The target was a DUF4160 domain-containing protein from Pseudomonadota: MHKNLSIPTIHRFANMTIRVNVPDHRPPHVHVVMSDLRDAFVDLATLAMTSRTLRASDITDALIWIEANRAYATQIFTECNP

The starting antibody Fv, numbered sequentially along each chain: VH: QVQLKQSDAELVKPGASVKISCKASGYTDTDVFMHWVKQKPEQGLDWIGYIFVGPGYTKYNEKFKDKVTLTADKSSSTASMHLNSLTSEDSAVYFCKRLNGASDYWGQGTTLTVSS VL: DILMTQSHKFMSTSVGDRVSITCKASQDVYTLLAWYQQKPGRSPKVLIYSSRPRQTGVPDRFTGSGSGTDFTLTISNVQSEDLTDYFCQQAFALPTTFGVGTKLELK

Predicted starting complex, target first:
Amino acid sequence: MHKNLSIPTIHRFANMTIRVNVPDHRPPHVHVVMSDLRDAFVDLATLAMTSRTLRASDITDALIWIEANRAYATQIFTECNP
Amino acid sequence: QVQLKQSDAELVKPGASVKISCKASGYTDTDVFMHWVKQKPEQGLDWIGYIFVGPGYTKYNEKFKDKVTLTADKSSSTASMHLNSLTSEDSAVYFCKRLNGASDYWGQGTTLTVSS
Amino acid sequence: DILMTQSHKFMSTSVGDRVSITCKASQDVYTLLAWYQQKPGRSPKVLIYSSRPRQTGVPDRFTGSGSGTDFTLTISNVQSEDLTDYFCQQAFALPTTFGVGTKLELK
Repeated sequence: MHKNLSIPTIHRFANMTIRVNVPDHRPPHVHVVMSDLRDAFVDLATLAMTSRTLRASDITDALIWIEANRAYATQIFTECNP
Repeated sequence: QVQLKQSDAELVKPGASVKISCKASGYTDTDVFMHWVKQKPEQGLDWIGYIFVGPGYTKYNEKFKDKVTLTADKSSSTASMHLNSLTSEDSAVYFCKRLNGASDYWGQGTTLTVSS
Repeated sequence: DILMTQSHKFMSTSVGDRVSITCKASQDVYTLLAWYQQKPGRSPKVLIYSSRPRQTGVPDRFTGSGSGTDFTLTISNVQSEDLTDYFCQQAFALPTTFGVGTKLELK
């Protein structure tokens, strides 16, 4: 019986996932990863997104979820990255 | 470089309604969250709510939910705040703001004066 | 609502000094706290987000620290343009809330 120590997925859509990387650096953030592996960084304090390949319109549903669940995502980030 | 231009100062009578607009320029990306903030002299800042301009999703501070309606028009890059049933307590400077990359962008503020 | 308290409404300092402005949250906000500067008649300008990182273009004499409930903005080598208002904001929970501010003035 083994704990899964891989990158936690905190929410899943059909075409993308929201993940907390472990380990990761501060400030608190999450990653949005598309099924084609394009990704974005979303800061939990500001909701600013950074991506080389994605625009906000590509991840609308993820941004709405992150905003609504900022406290939960921050708690998970903090538990995973003490 | 993003710029947020707000509509001009308003002088209105109690009981009226007003629309304050916020037009974004200098960007080619789709919209993110547009926030609205109220500032009264000597009393600091109150967060009113936001609109996610693309889908039109809104969230309101409970204390403003019956006073304020937020709308947006993506094609004109304009977000608007509608205030109803104005009283002297609504006299304030109102700001729109958004985040783009590593910088906050704030409108210049719109002064609303409600007087008889 | 999370109450943000800045214990000093006014603080006196001199050009060249170091000053620390404090902010206390009524509950744990982790590191989701921002610091703003506002000059008279102007829009607020973010200095620090997430407790510590400086926003682009902010001089390194501004430093943020703290987590949980207790936060500090430190201004080293105070310049005359720094003699204005500073306030904190928690971004952890809606409604997002602000401190009432600390005015930094010439001693």

All structures and binding changes here were computed, not measured in a lab.

## Heavy L99E, light Y30E and L32E

When these swaps entered the starting design, our first reference, predicted binding fell sharply. Heavy L99 had rested against target T46 and A48, light Y30 against T74, Q75 and T78, and light L32 among P28, L44, A45, R70 and T74. The mutant could not be placed reliably, perhaps because burying charged glutamates is costly.

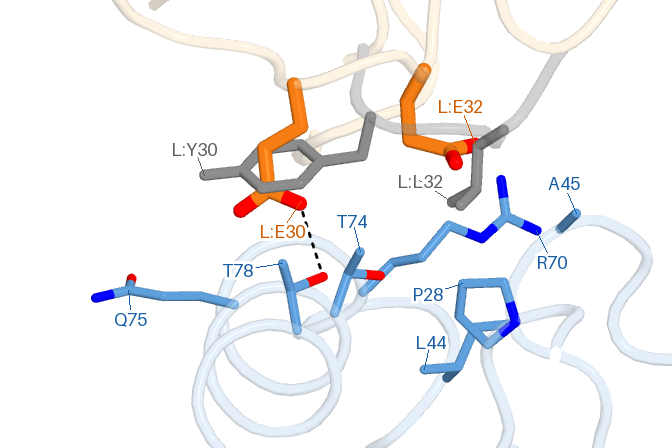
Light L32E and Y30E with target P28, L44, A45, R70, T74, Q75 and T78, showing old side chains in gray, new in orange and the target in blue. Each close-up shows one of several predicted models, with close polar atoms joined by dashes; some don't hold up in repeat predictions, and the text doesn't count them.

## Heavy V32M and P55K

The thing to know about this pair is that it strengthened the predicted interaction. Heavy P55 had leaned on target T60, whereas lysine reached a salt bridge with D61, and heavy D31 gained contact with T60. Neither residue at heavy 32 touched the target consistently, making the charge pairing the likelier explanation. This mutant became the reference.

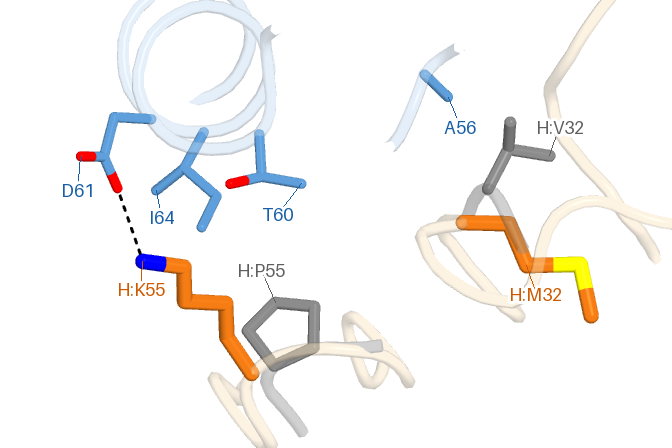
Heavy P55K and V32M with target A56, T60, D61 and I64.

## Heavy N100Q, light A91N and L94A

The predicted effect on binding was an improvement. Light N91 kept alanine's backbone hydrogen bond to target R70 and added a bond to the A45 backbone, which its polar side chain may have allowed. Heavy 100 gave up faint contact with target T46 and L47, as did light 94 with E67. All three swaps were carried forward.

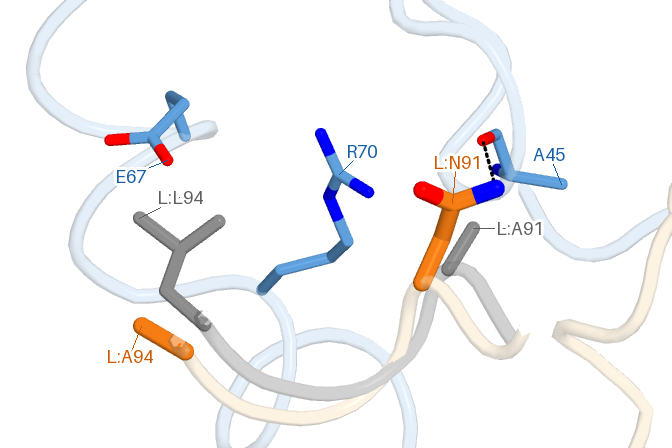
Light A91N and L94A with target A45, E67 and R70.

## Heavy D31L and light L32M

With these swaps, engagement was expected to be badly impaired. Heavy D31 had touched target S57, and light L32 had nestled among P28, L44, A45, R70 and T74. No trustworthy pose emerged. Methionine stayed hydrophobic, so leucine's branched shape may have mattered, though losing the aspartate could equally have been responsible.

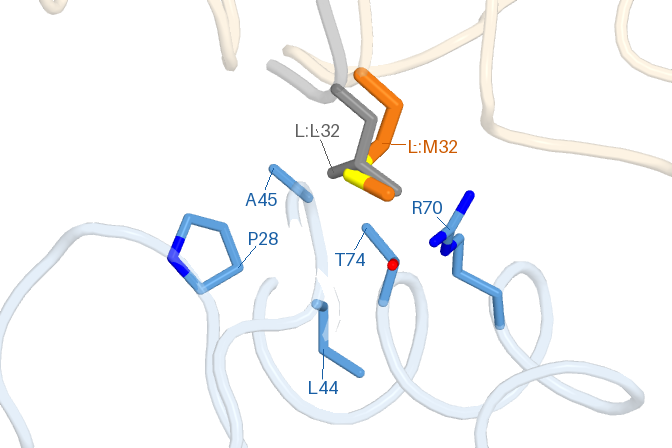
Light L32M with target P28, L44, A45, R70 and T74.

## Heavy F33L and Y50T, light Y30M

When the reference took on this trio, predicted binding dropped steeply, and the antibody sat differently. Heavy 33 traded target L47 and L63 for I64, still touching E67. Heavy 50 lost its hydrogen bond to target E67 and met I64, while light 30 left T74, Q75 and T78 for Y72. The aromatic rings had plausibly anchored the original pose.

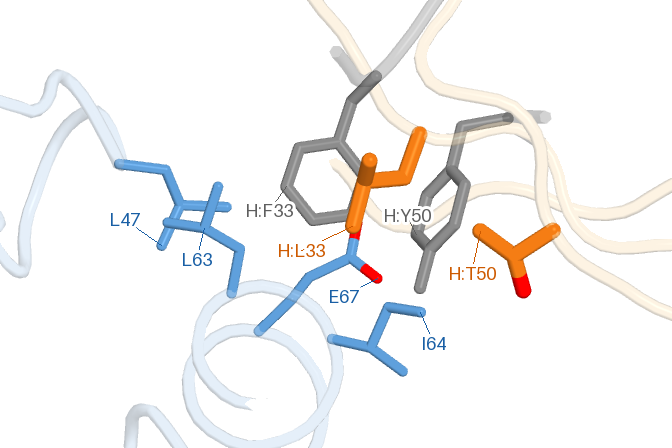
Heavy F33L and Y50T with target L47, L63, I64 and E67.

## Heavy T28V and L99A

These swaps weakened the modelled interaction. Heavy 28 lost a backbone hydrogen bond to target R55. Heavy L99 had lain against target A48, but alanine only grazed T46, probably being too short to fill the space. Light N91 also lost its bond to the target's A45 backbone.

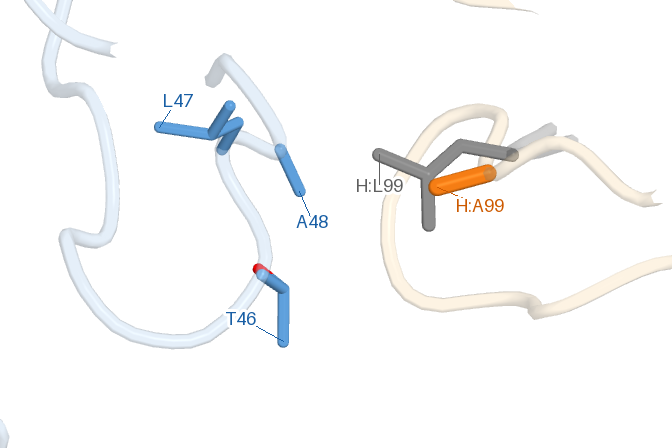
Heavy L99A with target T46, L47 and A48.

## Heavy F52Y and light N91T

Judged against the reference, the predicted effect was neutral. Heavy Y52 covered target T60, L63 and I64 just as phenylalanine had, and light T91 kept the bonds to the A45 backbone and R70. Heavy K55 gained contact with target T60. Similar chemistry apparently did similar work, and the reference stayed.

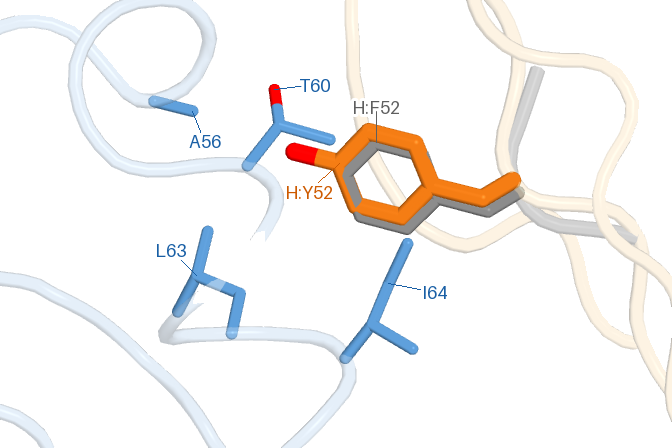
Heavy F52Y with target A56, T60, L63 and I64.

## Heavy D29G and light Y30K

This mutant was expected to engage the target far less well. Light K30 touched target T74 and hydrogen-bonded to Q75 but lost T78, suggesting that a slender chain replaced the broad ring poorly. Heavy 29 also let go of target A56, and heavy K55 lost its D61 salt bridge, although heavy L99 picked up L47.

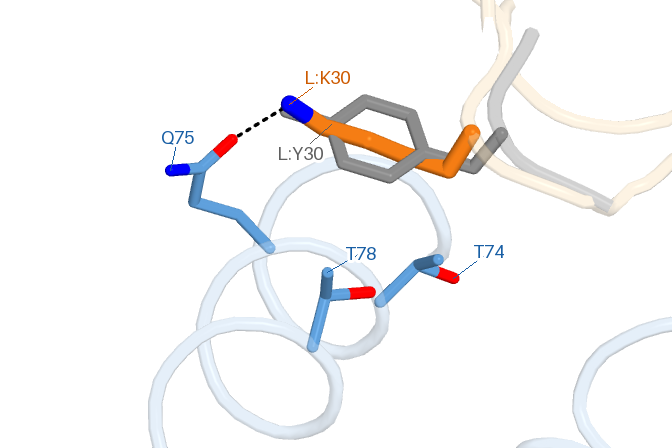
Light Y30K with target T74, Q75 and T78.

## Heavy D104E and light T96Y

When this pair was introduced, predicted binding improved. Light T96 had made no lasting contact, but the longer tyrosine hydrogen-bonded to target E67 and lay against R70. Heavy K59 also settled against target E67, while heavy 104 stayed out of contact. These gains seemingly outweighed light L32 losing target P28 and light N91 losing its A45 bond. Both swaps joined the reference.

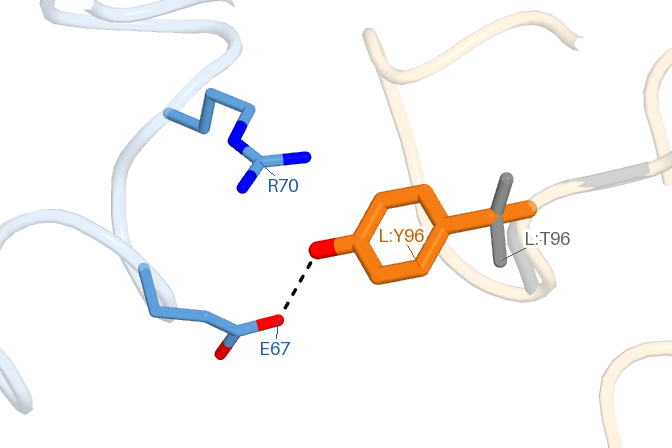
Light T96Y with target E67 and R70.

## Heavy Y50H and light Y96N

These changes weakened the predicted interaction. Both tyrosines had hydrogen-bonded to target E67, and both bonds vanished. Heavy H50 still touched E67, but light N96 merely brushed R70. The shorter replacements probably lacked the reach, and heavy F33's new contact with target I64 did not compensate.

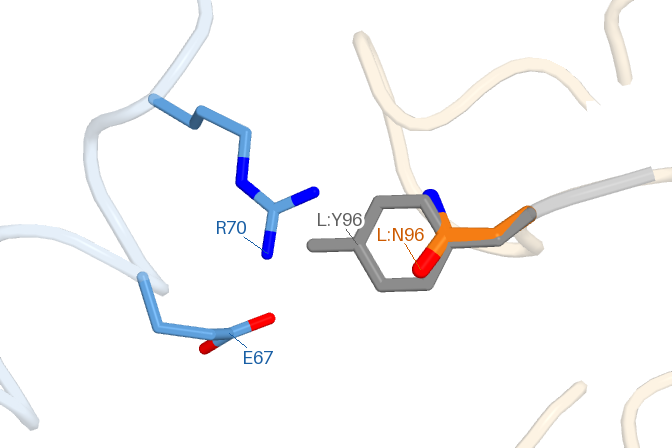
Light Y96N with target E67 and R70.

## Heavy L99V and light F92G

The predicted effect was a large reduction in binding. Heavy V99 still met target A48, but light 92, whose ring had covered A71 and T74, now only skimmed A71, making glycine the stronger suspect. Heavy K55 lost target I64, heavy K59 its close fit against E67, and light Y30 lost T78, although heavy D31 gained A56.

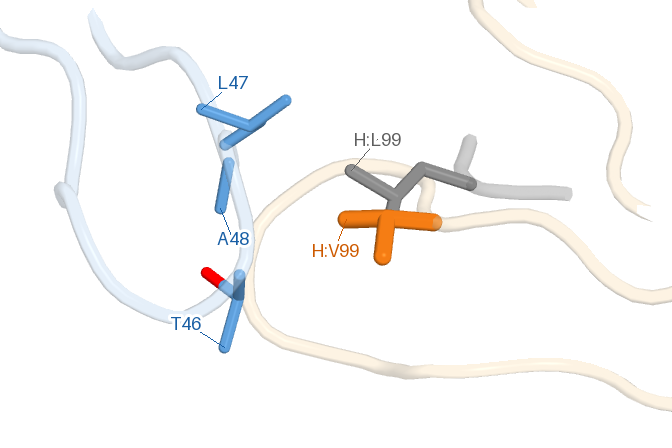
Heavy L99V with target T46, L47 and A48.

## Light Y30D and F92D

With both aspartates, engagement was expected to be severely impaired. Light D30 formed a salt bridge with target R26, hydrogen-bonded to T78 and kept T74, but lost Q75. Light T31 also bonded to target R26, while light D92 kept A71 but lost T74. The new polar bonds apparently could not replace aromatic coverage of this helix.

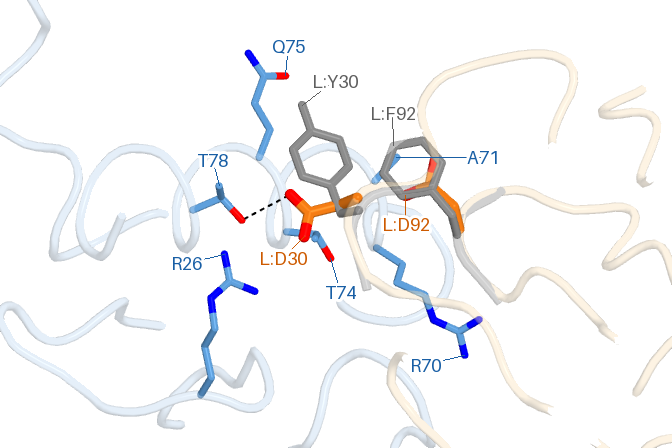
Light Y30D and F92D with target R26, R70, A71, T74, Q75 and T78.

## Heavy L99H, light Y30F and N91I

When these swaps went in, predicted binding declined. Light F30 kept target T74, Q75 and T78, and light I91 kept its backbone bond to R70 while touching A45. Heavy 99 shifted from target A48 to T46. Contact also loosened between heavy D29 and target A56, heavy K59 and E67, and light L32 and L44. No single cause stood out.

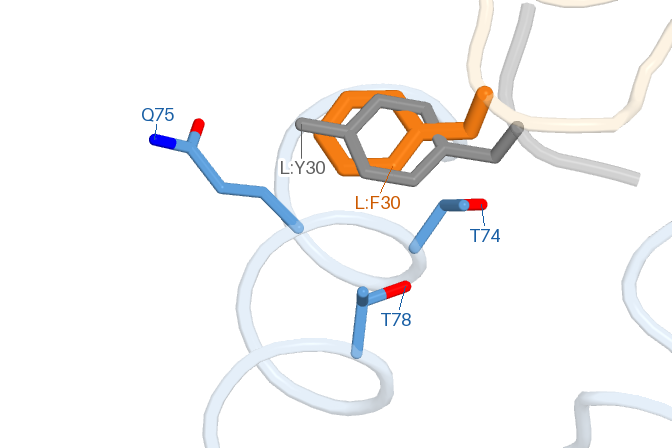
Light Y30F with target T74, Q75 and T78.

## Heavy F52V and light S50N

This pair left the modelled interaction about the same, so the reference stood. Heavy V52 kept target I64 but lost T60 and L63, while light N50 firmed up serine's faint contact with A45. Elsewhere, heavy M32 gained target A56, light L32 traded R70 for P28, light F92 made a backbone bond with A71, and heavy K55 lost I64. Gains may have balanced losses.

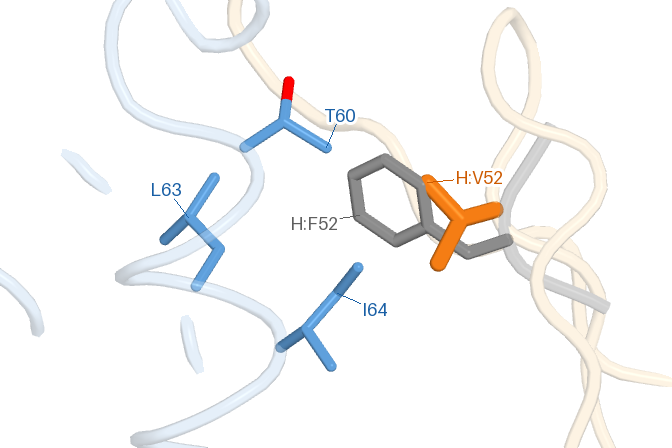
Heavy F52V with target T60, L63 and I64.

## Heavy D29W and F33V, light S50A

The effect on predicted binding was a steep reduction. Heavy F33 had spanned target L47, L63 and E67, whereas valine hardly reached L47. Heavy 29 lost target A56, and light 50 remained peripheral. Heavy Y50's bond to target E67 disappeared, as did heavy K59's close fit there, despite new bonds from light N91 to A45 and light F92 to A71. The ring may have supported its neighbours.

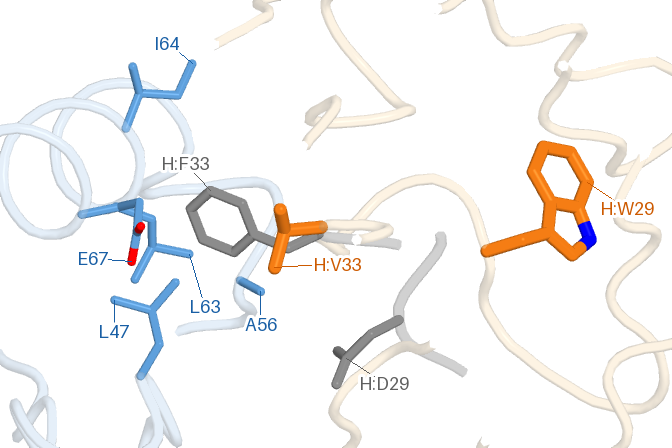
Heavy F33V and D29W with target L47, A56, L63, I64 and E67.

## Heavy K55L and light Y49V

With these swaps, engagement was expected to be preserved, and the reference was retained. Heavy L55 kept target T60 but lost I64 and the D61 salt bridge, while light V49 still touched T46. Heavy K59, light L32 and light Y96 also shed contacts. Light R52 may have compensated by reaching target P27, D43 and the P28 backbone.

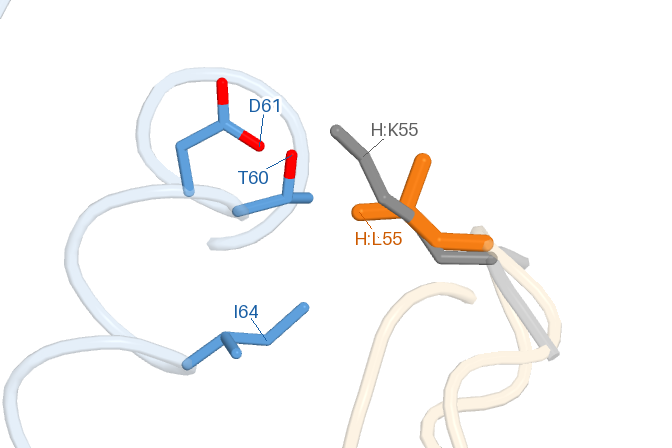
Heavy K55L with target T60, D61 and I64.

## What the predictions favored

The best design carried heavy V32M, P55K, N100Q and D104E with light A91N, L94A and T96Y. It was predicted to bind far better than the start, with a confidently modelled interface: VH: QVQLKQSDAELVKPGASVKISCKASGYTDTDMFMHWVKQKPEQGLDWIGYIFVGKGYTKYNEKFKDKVTLTADKSSSTASMHLNSLTSEDSAVYFCKRLQGASEYWGQGTTLTVSS VL: DILMTQSHKFMSTSVGDRVSITCKASQDVYTLLAWYQQKPGRSPKVLIYSSRPRQTGVPDRFTGSGSGTDFTLTISNVQSEDLTDYFCQQNFAAPYTFGVGTKLELK

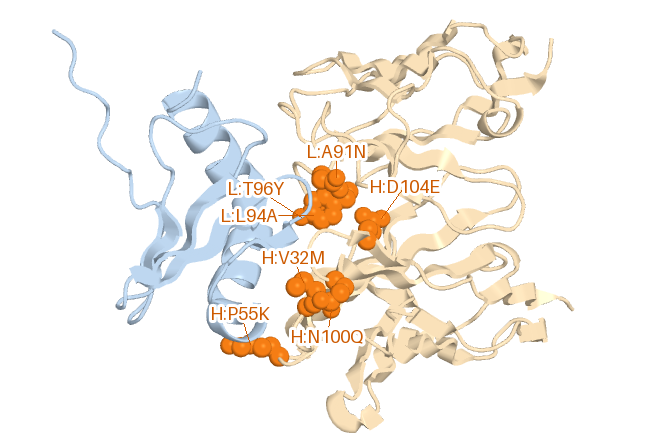
The final complex, with the target pale blue, the binder pale orange and side chains that differ from the start as orange spheres.

Swaps always came in groups, so individual roles remained inferences. The predictions favored surrounding target E67 with long hydrogen-bonding tyrosines at heavy 50 and light 96, plus a salt bridge from heavy K59. They also favored aromatic rings at heavy 33, over target L47 and L63, and at light 30 and 92, along the helix from A71 to T78. Leucine suited light 32, beside target L44 and A45, and heavy 99, against A48.

Other positions looked more forgiving. Heavy 52 accepted phenylalanine, tyrosine or valine against target I64, and light 91 took asparagine or threonine. Lysine at heavy 55 paired with target D61, though a mutant with leucine there held level. The changes to avoid were shrinking the anchoring rings, shortening the tyrosines around E67, and putting charges in place of the rings and leucines, even where they gained a salt bridge.